# Fitting a nanobody to a gamma-glutamylcyclotransferase

The surface covered by this nanobody was made mostly of loops, where charged side chains lay beside hydrophobic ones. It belonged to a glutathione-specific gamma-glutamylcyclotransferase from Rhodobacterales. All structures and binding outcomes described here were computed, and none came from an experiment.

Target sequence: MTAWFFGYGSLVNRATHSYPQAQRARLHNWRRVWVRTAMREVVFLSIHPAPDHEIDGLIAAVPNANWTALDARETGYDRVKVTNDVENDVDASHIAAYRVTPEMQREAGKHFILLSYLDTVAQGFREEFGPAGVEAFFATTDGWDAPVFDDRGSPRYPRACDTTHAENVQVDRLLAQVQ

Starting nanobody (VHH, 126 residues): QVQLVESGGGLVQPGGSLRLSCAASGFTNEDLDIDKMGWFRQAPGQGLEAVAAISFFGFLTYYADSVKGRFTISRDNSKNTLYLQMNSLRAEDTAVYYCAALNFYSELRPSDVDYWGQGTLVTVSS

Folding the sequences together gives this model.
């Protein structure tokens, strides 16, 4: 019996972690959403229930069911069981995703999408699912009304990855379509 | 190494004003979650208390009830400097004021502070 996480954001980018047995998966009855919180001026990427919808992502094993390091990385999120909603090719008895703590969410405020974070997420989707996967990420994510803070020159996301010109151009093009 | 250096303390009469500064340096890419800065103070014989804090972009601020309306926190990210404008000073504001840097998820307890300055003394006396 092994524990697995389902990643739908930065955890899709394998350059941001080294969890083993990582592979593509799909989460049913959920969509990604940008959420405002009282904790920070930047929005968090989360998930919300969305019957008959689906999102692509990455699953990976959590060795010895030791969630300590991942819980620390995902400060501000609750670990929620999604085992029955994940379409996958592994024999997993437990799959969890990280969802922003509902008590921390706010409806309004000055909050920004951090561009270095979005670039890192998009790079993960491009690597795992190709350029069409990045298009699907944008199409299956809600909450694009938050303005973007362009921090590419001095990335503020702690796990920001170096991105190529082609990756940045794709993000810029898709971002212009949803804003 | 991270350094926080306070300045601007001194002796002032009741009703007077002071502006404290804190010059920050030495943050690395490992410190990017440290986006709150704040001021704590410790009066003689008392514990540390949070006075004011401000988020990186300045939209989220905290003030202790005892200083609301009199103190204003601000930061200048281009100079990596934190400020505390203290107006209408009272004798009970006498304390050593410490600059602090904290992670975005900290609850402003002294135990949550990631980096401390050495302190600057403010004395409010006739």
């Amino acid at each position: 019996m092994t524990a697995w996480f389902f990643g739908y954001g930065s955890l899709v980018n394998r350059a941001t972690h080294s969890y083993p047995q990582a592979q593509r998966a799909r989460l049913h009855n959920w969509r990604r959403v940008w959420v405002r919180t009282a904790m920070r001026e930047v929005v968090f990427l989360s998930i919300h229930p969305a019957p008959d919808h689906e999102i692509d992502g990455l699953i990976a094993a959590v060795p010895n069911a030791n969630w300590t390091a991942l819980d620390a990385r995902e400060t501000g999120y609750d670990r929620v069981k999604v085992t029955n909603d994940v379409e996958n090719d592994v024999d997993a008895s437990h799959i969890a995703a990280y969802r922003v703590t509902p008590e921390m969410q706010r409806e309004a405020g000055k909050h920004f999408i951090l561009l270095s974070y979005l670039d890192t997420v998009a790079q993960g989707f491009r690597e795992e699912f190709g350029p069409a996967g990045v298009e699907a990420f944008f199409a299956t994510t809600d909450g694009w009304d938050a303005p973007v803070f362009d921090d590419r020159g001095s990335p503020r996301y702690p796990r920001a990855c170096d991105t190529t010109h082609a990756e940045n151009v794709q993000v810029d093009r898709l971002l212009a379509q949803v804003q | 190494q991270v350094q926080l250096v306070e300045s601007g303390g001194g002796l002032v009469q009741p009703g007077g004003s002071l502006r404290l500064s804190c010059a920050a340096s030495g943050f690395t890419n490992e410190d990017l979650d440290i986006d709150k800065m704040g001021w704590f103070r410790q009066a003689p014989g008392q514990g540390l208390e949070a006075v004011a804090a401000i988020s990186f972009f300045g939209f989220l601020t905290y003030y202790a009830d005892s200083v609301k309306g009199r103190f204003t926190i601000s930061r200048d990210n281009s100079k990596n400097t934190l400020y505390l404008q203290m107006n209408s000073l009272r004798a009970e504001d006498t304390a050593v004021y410490y600059c602090a840097a904290l992670n975005f998820y900290s609850e402003l307890r002294p135990s949550d502070v990631d980096y401390w300055g050495q302190g600057t003394l403010v004395t409010v006396s006739s």

Residues are numbered sequentially along each chain, not by an antibody scheme. All three of the binder's complementarity-determining regions (CDRs) met the target. CDR1 reached target Arg40, Arg156 and Pro158, CDR2 gathered around target Glu41, and CDR3 rested on target Met39, Arg40 and Thr75. Each mutant was made from the best design so far, called the incumbent, and compared with it.

## The CDR3 edge and the CDR2 loop

Tyr105Ser shortened a CDR3 residue of the binder that lay against target Thr75. Predicted affinity was flagged as down, and tyrosine stayed. The mutant could not be placed reliably on the target, so its contacts were unknown. Serine keeps a hydroxyl but lacks the ring, which suggested that the reach and broad surface of tyrosine mattered.

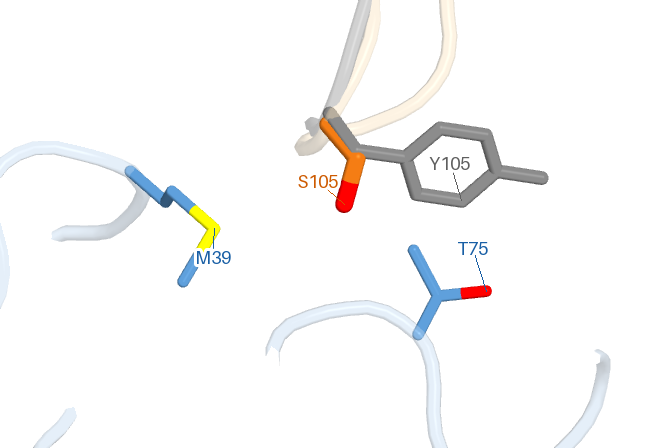
Tyr105Ser laid onto the earlier design's pose near target Met39 and Thr75, with the old side chain gray, the new one orange and target residues blue. Each close-up shows one of several predicted models, with close polar atoms joined by dashes; the text follows the consensus of the predictions, so the two can differ.

Leu60Trp enlarged a CDR2 side chain that rested on target Arg40 and Glu41. The mutant's predicted affinity decreased sharply relative to the incumbent. No dependable model of the complex emerged. Charged residues have hydrocarbon stems that a leucine can lie against, and the rigid indole of tryptophan may have been too large for that space.

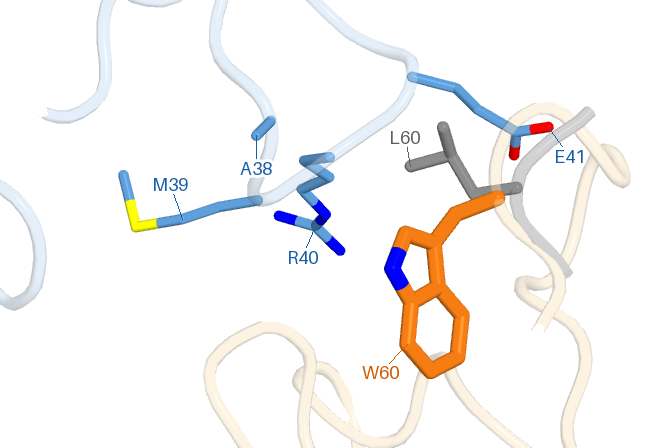
Leu60Trp laid onto the earlier design's pose, with target Ala38, Met39, Arg40 and Glu41.

Phe56Leu replaced a CDR2 ring that leaned on target Arg156 with a branched aliphatic side chain. Computed against the incumbent, the outcome was strongly negative for binding. The mutant's position on the target was uncertain. Aromatic faces pair well with the flat, positively charged end of arginine, so hydrophobicity alone was probably not enough here.

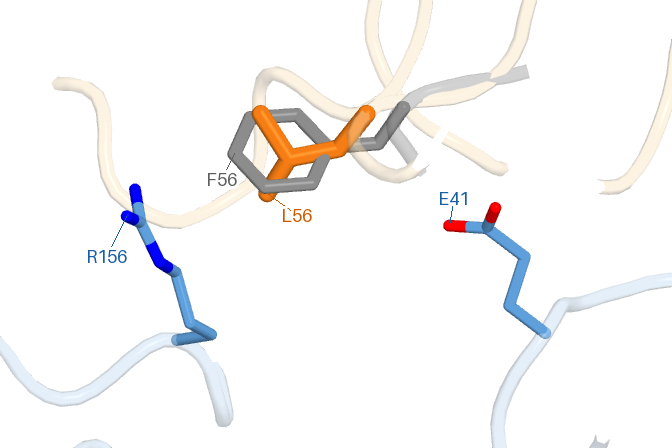
Phe56Leu with target Glu41 and Arg156.

Phe59Trp changed a CDR2 residue that touched target Glu41, Lys110 and Phe112 and also made a backbone hydrogen bond to Glu41. The predicted verdict was greatly reduced binding. There was no trustworthy structure to inspect, but since tryptophan is also aromatic, its size or shape was the likelier problem.

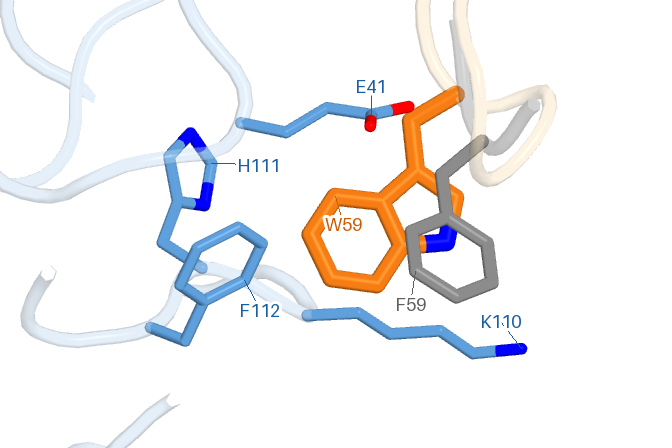
Phe59Trp with target Glu41, Lys110, His111 and Phe112.

Phe59Gly removed that same side chain from its place against target Glu41, Lys110 and Phe112. Introduced into the incumbent, it produced a large loss in predicted binding, and the bound arrangement was left unresolved. Glycine can still form backbone hydrogen bonds, but it offers no ring for packing and may have loosened the loop that presented them.

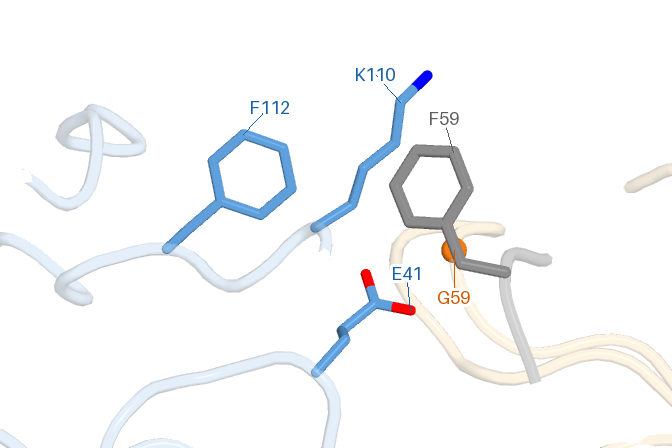
Phe59Gly with target Glu41, Lys110 and Phe112.

## CDR1 and CDR2 along the target's charged loops

Leu32Trp put a large aromatic residue into CDR1, where leucine touched target Arg156 and Pro158. The flag on predicted affinity pointed down, and leucine was retained. The calculation gave no reliable placement from which to read new contacts. One possibility was that the indole did not fit the room available beside this target loop.

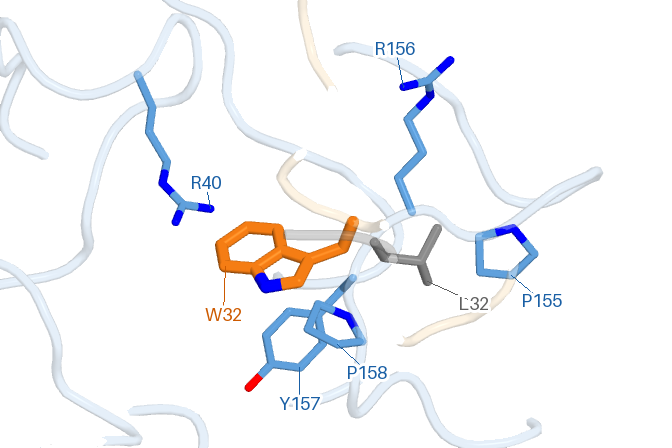
Leu32Trp with target Arg40, Pro155, Arg156, Tyr157 and Pro158.

Ser55Arg replaced a small CDR2 residue that sat against target Glu41 and hydrogen-bonded to it. Modelled affinity fell far below that of the incumbent, with no well-defined complex. An arginine near a glutamate might promise a salt bridge, but serine was already within reach of its partner. A much longer side chain probably crowded the site and gave up the existing bond.

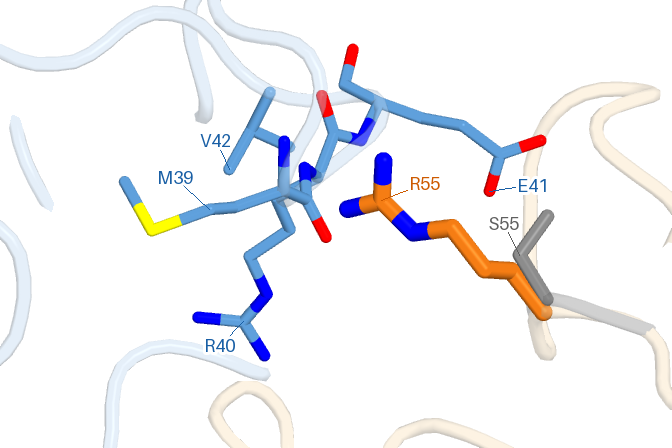
Ser55Arg laid onto the earlier design's pose, with target Met39, Arg40, Glu41 and Val42.

Leu60Asp placed a negative charge where the binder's leucine lay across target Arg40 and Glu41. The computed comparison with the incumbent came out heavily against binding, and the new contacts could not be established. Any attraction to Arg40 may have been outweighed by repulsion from Glu41, lost hydrophobic contact and the cost of stripping water from a carboxylate.

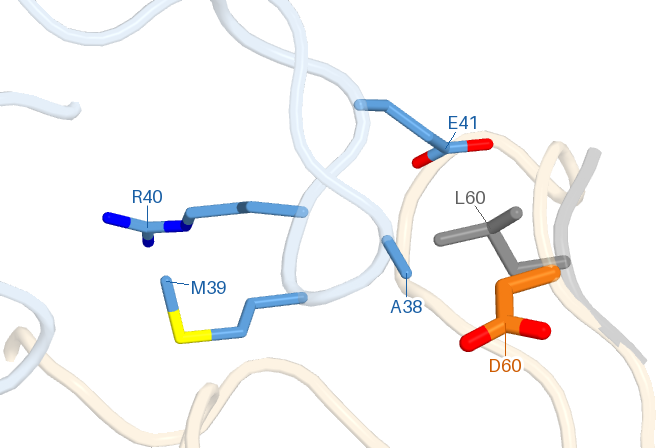
Leu60Asp laid onto the earlier design's pose, with target Ala38, Met39, Arg40 and Glu41.

Phe59Glu exchanged the CDR2 ring beside target Glu41, Lys110 and Phe112 for an acid. The verdict was much weaker predicted binding, again without a credible bound structure. The nearby target lysine apparently could not make up for the change. With tryptophan, glycine and glutamate all faring badly, the simplest inference was that this site suited the particular size and shape of phenylalanine.

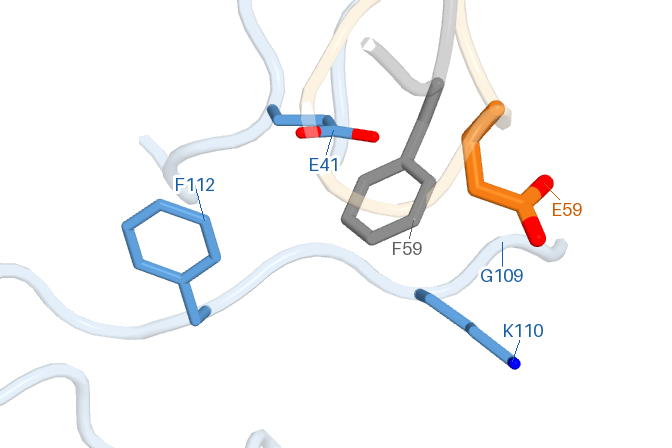
Phe59Glu with target Glu41, Gly109, Lys110 and Phe112.

Leu32Phe substituted a phenyl ring for the CDR1 leucine that contacted target Arg156 and Pro158. In the incumbent, it produced a large gain in predicted binding, and the mutation was carried forward.

Binder Phe32 kept those contacts, extended to target Arg40, Val42 and Leu114, and made a backbone hydrogen bond to Arg40. Nearby, binder Asn29 settled against target Arg156 and hydrogen-bonded to the backbone of target Tyr157. The ring seemed to fill a partly hydrophobic hollow that leucine left open and tryptophan fitted poorly, perhaps seating the rest of CDR1 better as well. One aromatic residue had been a poor guide to another.

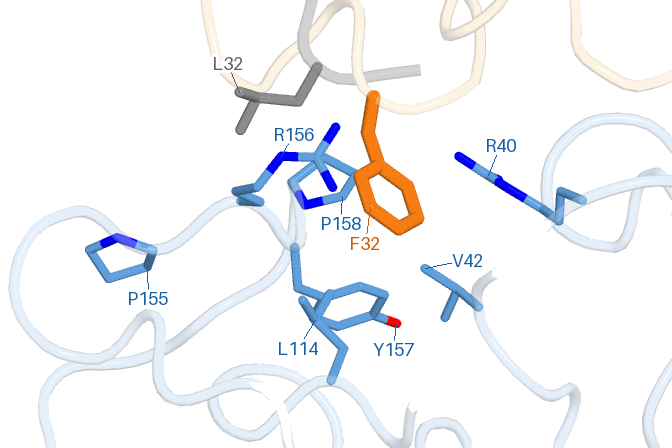
Leu32Phe with target Arg40, Val42, Leu114, Arg156, Tyr157 and Pro158.

Phe56Trp, made in the design carrying Phe32, widened the CDR2 ring that rested on target Arg156. Predicted affinity was flagged as up, and this mutant became the incumbent. Binder Trp56 still lay against Arg156 and now also reached target Phe149. The indole probably preserved a favorable pairing of ring and arginine while burying more hydrophobic surface, a reading consistent with the earlier loss on changing to leucine.

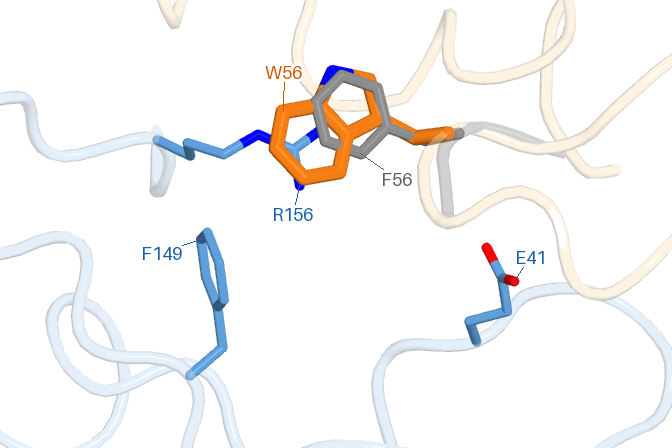
Phe56Trp with target Glu41, Phe149 and Arg156.

Phe32Trp enlarged the CDR1 ring lodged among target Arg40, Val42, Leu114, Arg156 and Pro158. Predicted affinity decreased steeply relative to the incumbent, and no convincing binding geometry was found. Tryptophan had now lost to both leucine and phenylalanine at this position. That pointed to a limit on size or shape which did not apply at binder position 56.

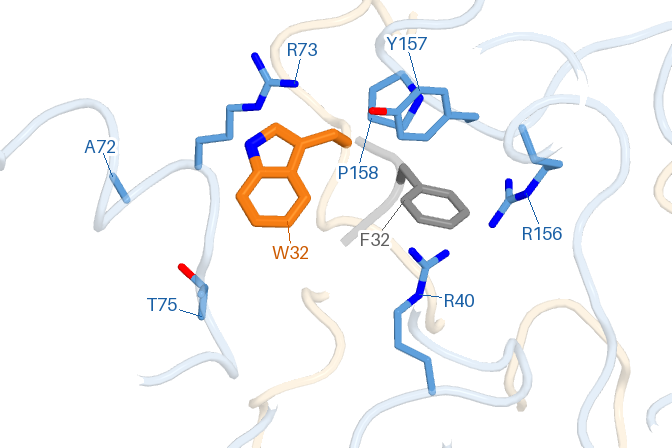
Phe32Trp with target Arg40, Ala72, Arg73, Thr75, Arg156, Tyr157 and Pro158.

Leu60Trp was tried again, now alongside Phe32 and Trp56, with the binder's leucine still resting on target Arg40 and Glu41. Computed against this incumbent, the result was strongly unfavorable for binding. The complex once more could not be modelled with confidence. The same loss in two backgrounds suggested a local constraint that the other mutations had not relieved.

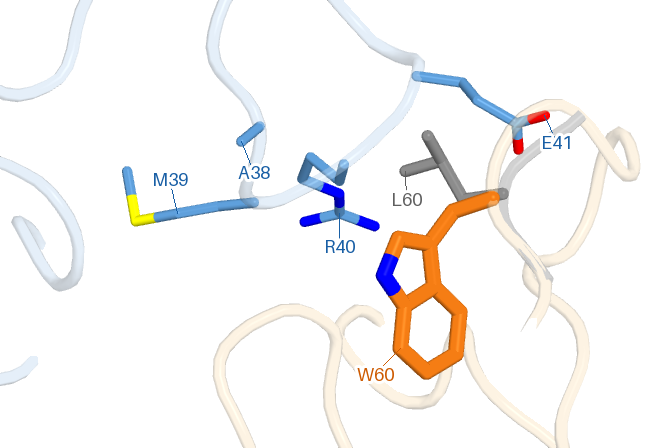
Leu60Trp overlaid on the earlier design's pose, beside target Ala38, Met39, Arg40 and Glu41.

Ser55His put an imidazole ring in place of the CDR2 hydroxyl at the hydrogen-bonding contact with target Glu41. The modelled verdict was severely reduced binding, with the mutant's placement in doubt. Histidine, like arginine, can donate a hydrogen bond, yet both are much larger than serine. Compactness therefore looked important at this position.

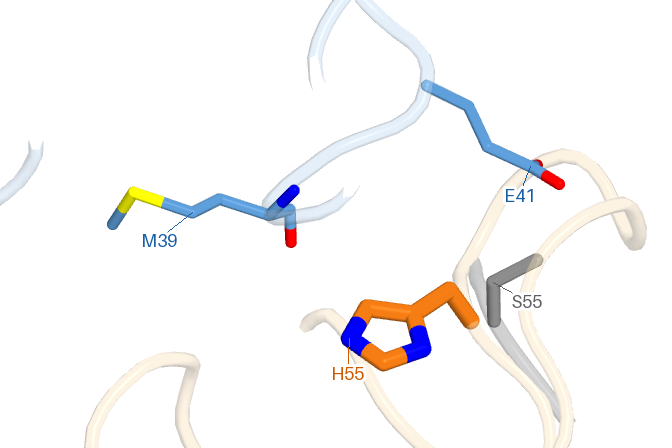
Ser55His with target Met39 and Glu41.

## Around target Arg40 and Arg156

Asp33Gln neutralized and lengthened a CDR1 residue that, in the incumbent, formed a salt bridge with target Arg40. Its introduction produced a large loss in predicted binding. Binder Gln33 only grazed target Arg40, Ala72 and Thr75. Elsewhere, binder Phe32 lost contact with target Val42, and binder Trp56 with target Phe149. The salt bridge may thus have helped hold the binder where its rings could pack, besides supplying an attraction of its own.

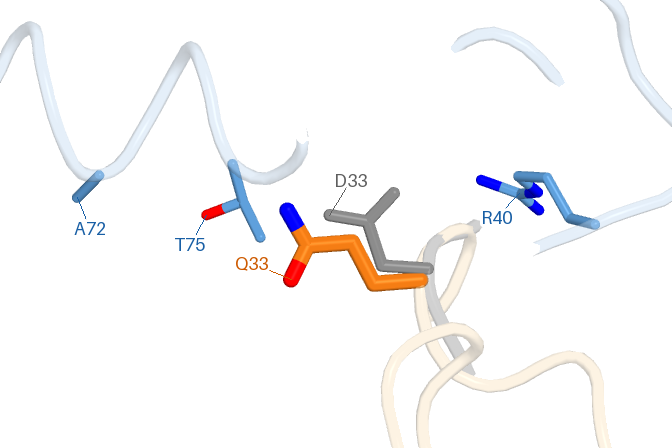
Asp33Gln with target Arg40, Ala72 and Thr75.

Phe32Arg brought a positive charge to the CDR1 position whose ring touched target Arg40, Val42, Leu114, Arg156 and Pro158. Predicted affinity was flagged as far down.

Binder Arg32 hydrogen-bonded to the backbones of target Pro155 and Tyr157 and lay along Pro155, Arg156 and Pro158, but no longer engaged Arg40, Val42 or Leu114. Binder Asn29 lost its hold on target Arg156, Tyr157 and Pro158, while binder Asp35 came close to the like charge of target Glu41. The new hydrogen bonds apparently did not repay the lost packing and the disturbance to neighboring residues.

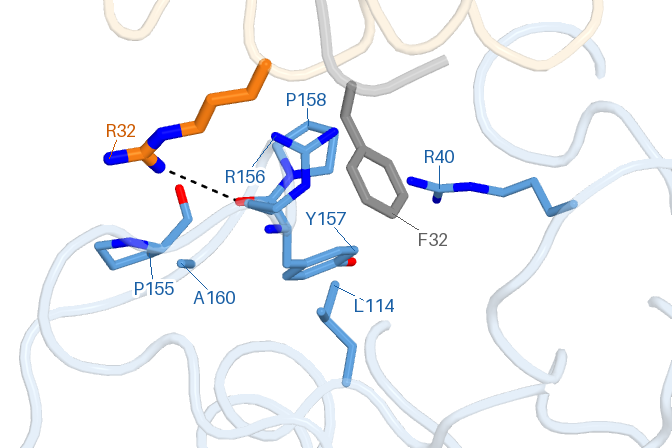
Phe32Arg with target Arg40, Leu114, Pro155, Arg156, Tyr157 and Pro158.

Phe104Lys replaced a CDR3 ring that, in the incumbent, nestled among target Met39, Arg40, Phe44, Thr75 and Gly76. The mutant's expected affinity was much lower than the incumbent's, and its binding mode remained unclear. A flexible lysine would probably cover this patch poorly, and it would bring a positive charge near Arg40.

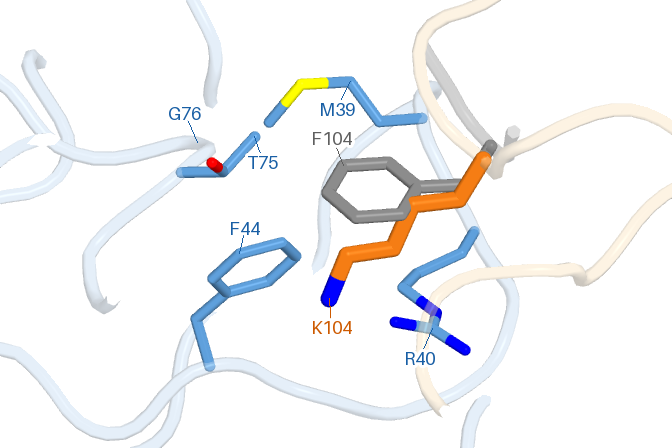
Phe104Lys laid onto the earlier design's pose, with target Met39, Arg40, Phe44, Thr75 and Gly76.

Trp56Leu removed the CDR2 indole that spanned target Phe149 and Arg156. Against the incumbent, the computed outcome was strongly negative for binding. Binder Leu56 still touched Arg156 and made a backbone hydrogen bond to target Glu41, but fell short of Phe149. Packing was also lost between binder Phe32 and target Val42, and between binder Asp35 and target Arg40. The order at this position, tryptophan over phenylalanine over leucine, suggested a preference for a broad aromatic face.

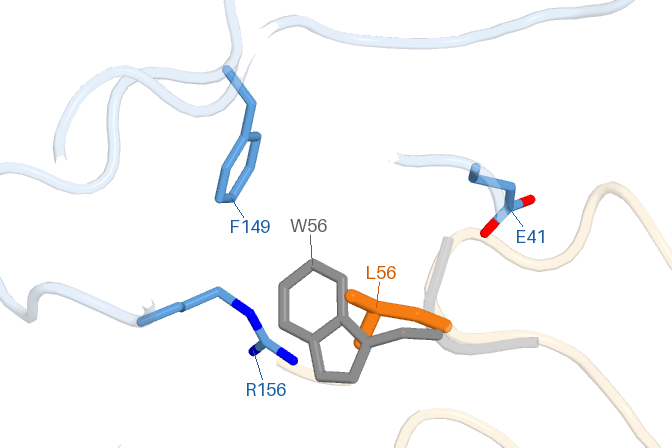
Trp56Leu with target Glu41, Phe149 and Arg156.

## The interface as a whole

The best design overall was Leu32Phe + Phe56Trp. Its predicted binding was far better than that of the starting nanobody, and its interface was modelled with moderate confidence.

Final sequence: QVQLVESGGGLVQPGGSLRLSCAASGFTNEDFDIDKMGWFRQAPGQGLEAVAAISWFGFLTYYADSVKGRFTISRDNSKNTLYLQMNSLRAEDTAVYYCAALNFYSELRPSDVDYWGQGTLVTVSS

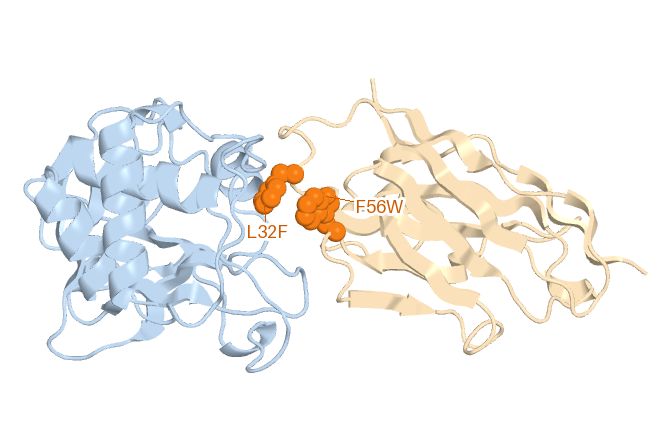
The whole final complex, with the target pale blue, the binder pale orange and the side chains changed by Leu32Phe + Phe56Trp as orange spheres.

The predictions favored a binder that met target Arg40 and Glu41 with short polar groups and surrounded them with well-fitted hydrophobic side chains. Binder Asp33 and Asp35 formed salt bridges with Arg40, while binder Ser55 and the backbone of Phe57, Gly58 and Phe59 hydrogen-bonded to Glu41. Binder Asn29 added a hold on the target loop around Tyr157. Asn29, Asp35, Phe57 and Gly58 were never mutated, so their roles rested on modelled contacts alone.

Each packing position on the binder had its own predicted preference. Position 32 favored phenylalanine, reaching target Val42 and Leu114, and position 56 favored tryptophan, spanning target Phe149 and Arg156. Among the residues tried, phenylalanine was best at 59 and 104, leucine at 60 and tyrosine at 105.

The predictions argued against tryptophan at binder positions 32, 59 and 60, bulky replacements for Ser55, neutralizing Asp33, and removing the rings at 56, 59, 104 or 105. They also disfavored trading a hydrophobic contact for a charge at 32, 59, 60 or 104, even where the target offered an opposite charge close by.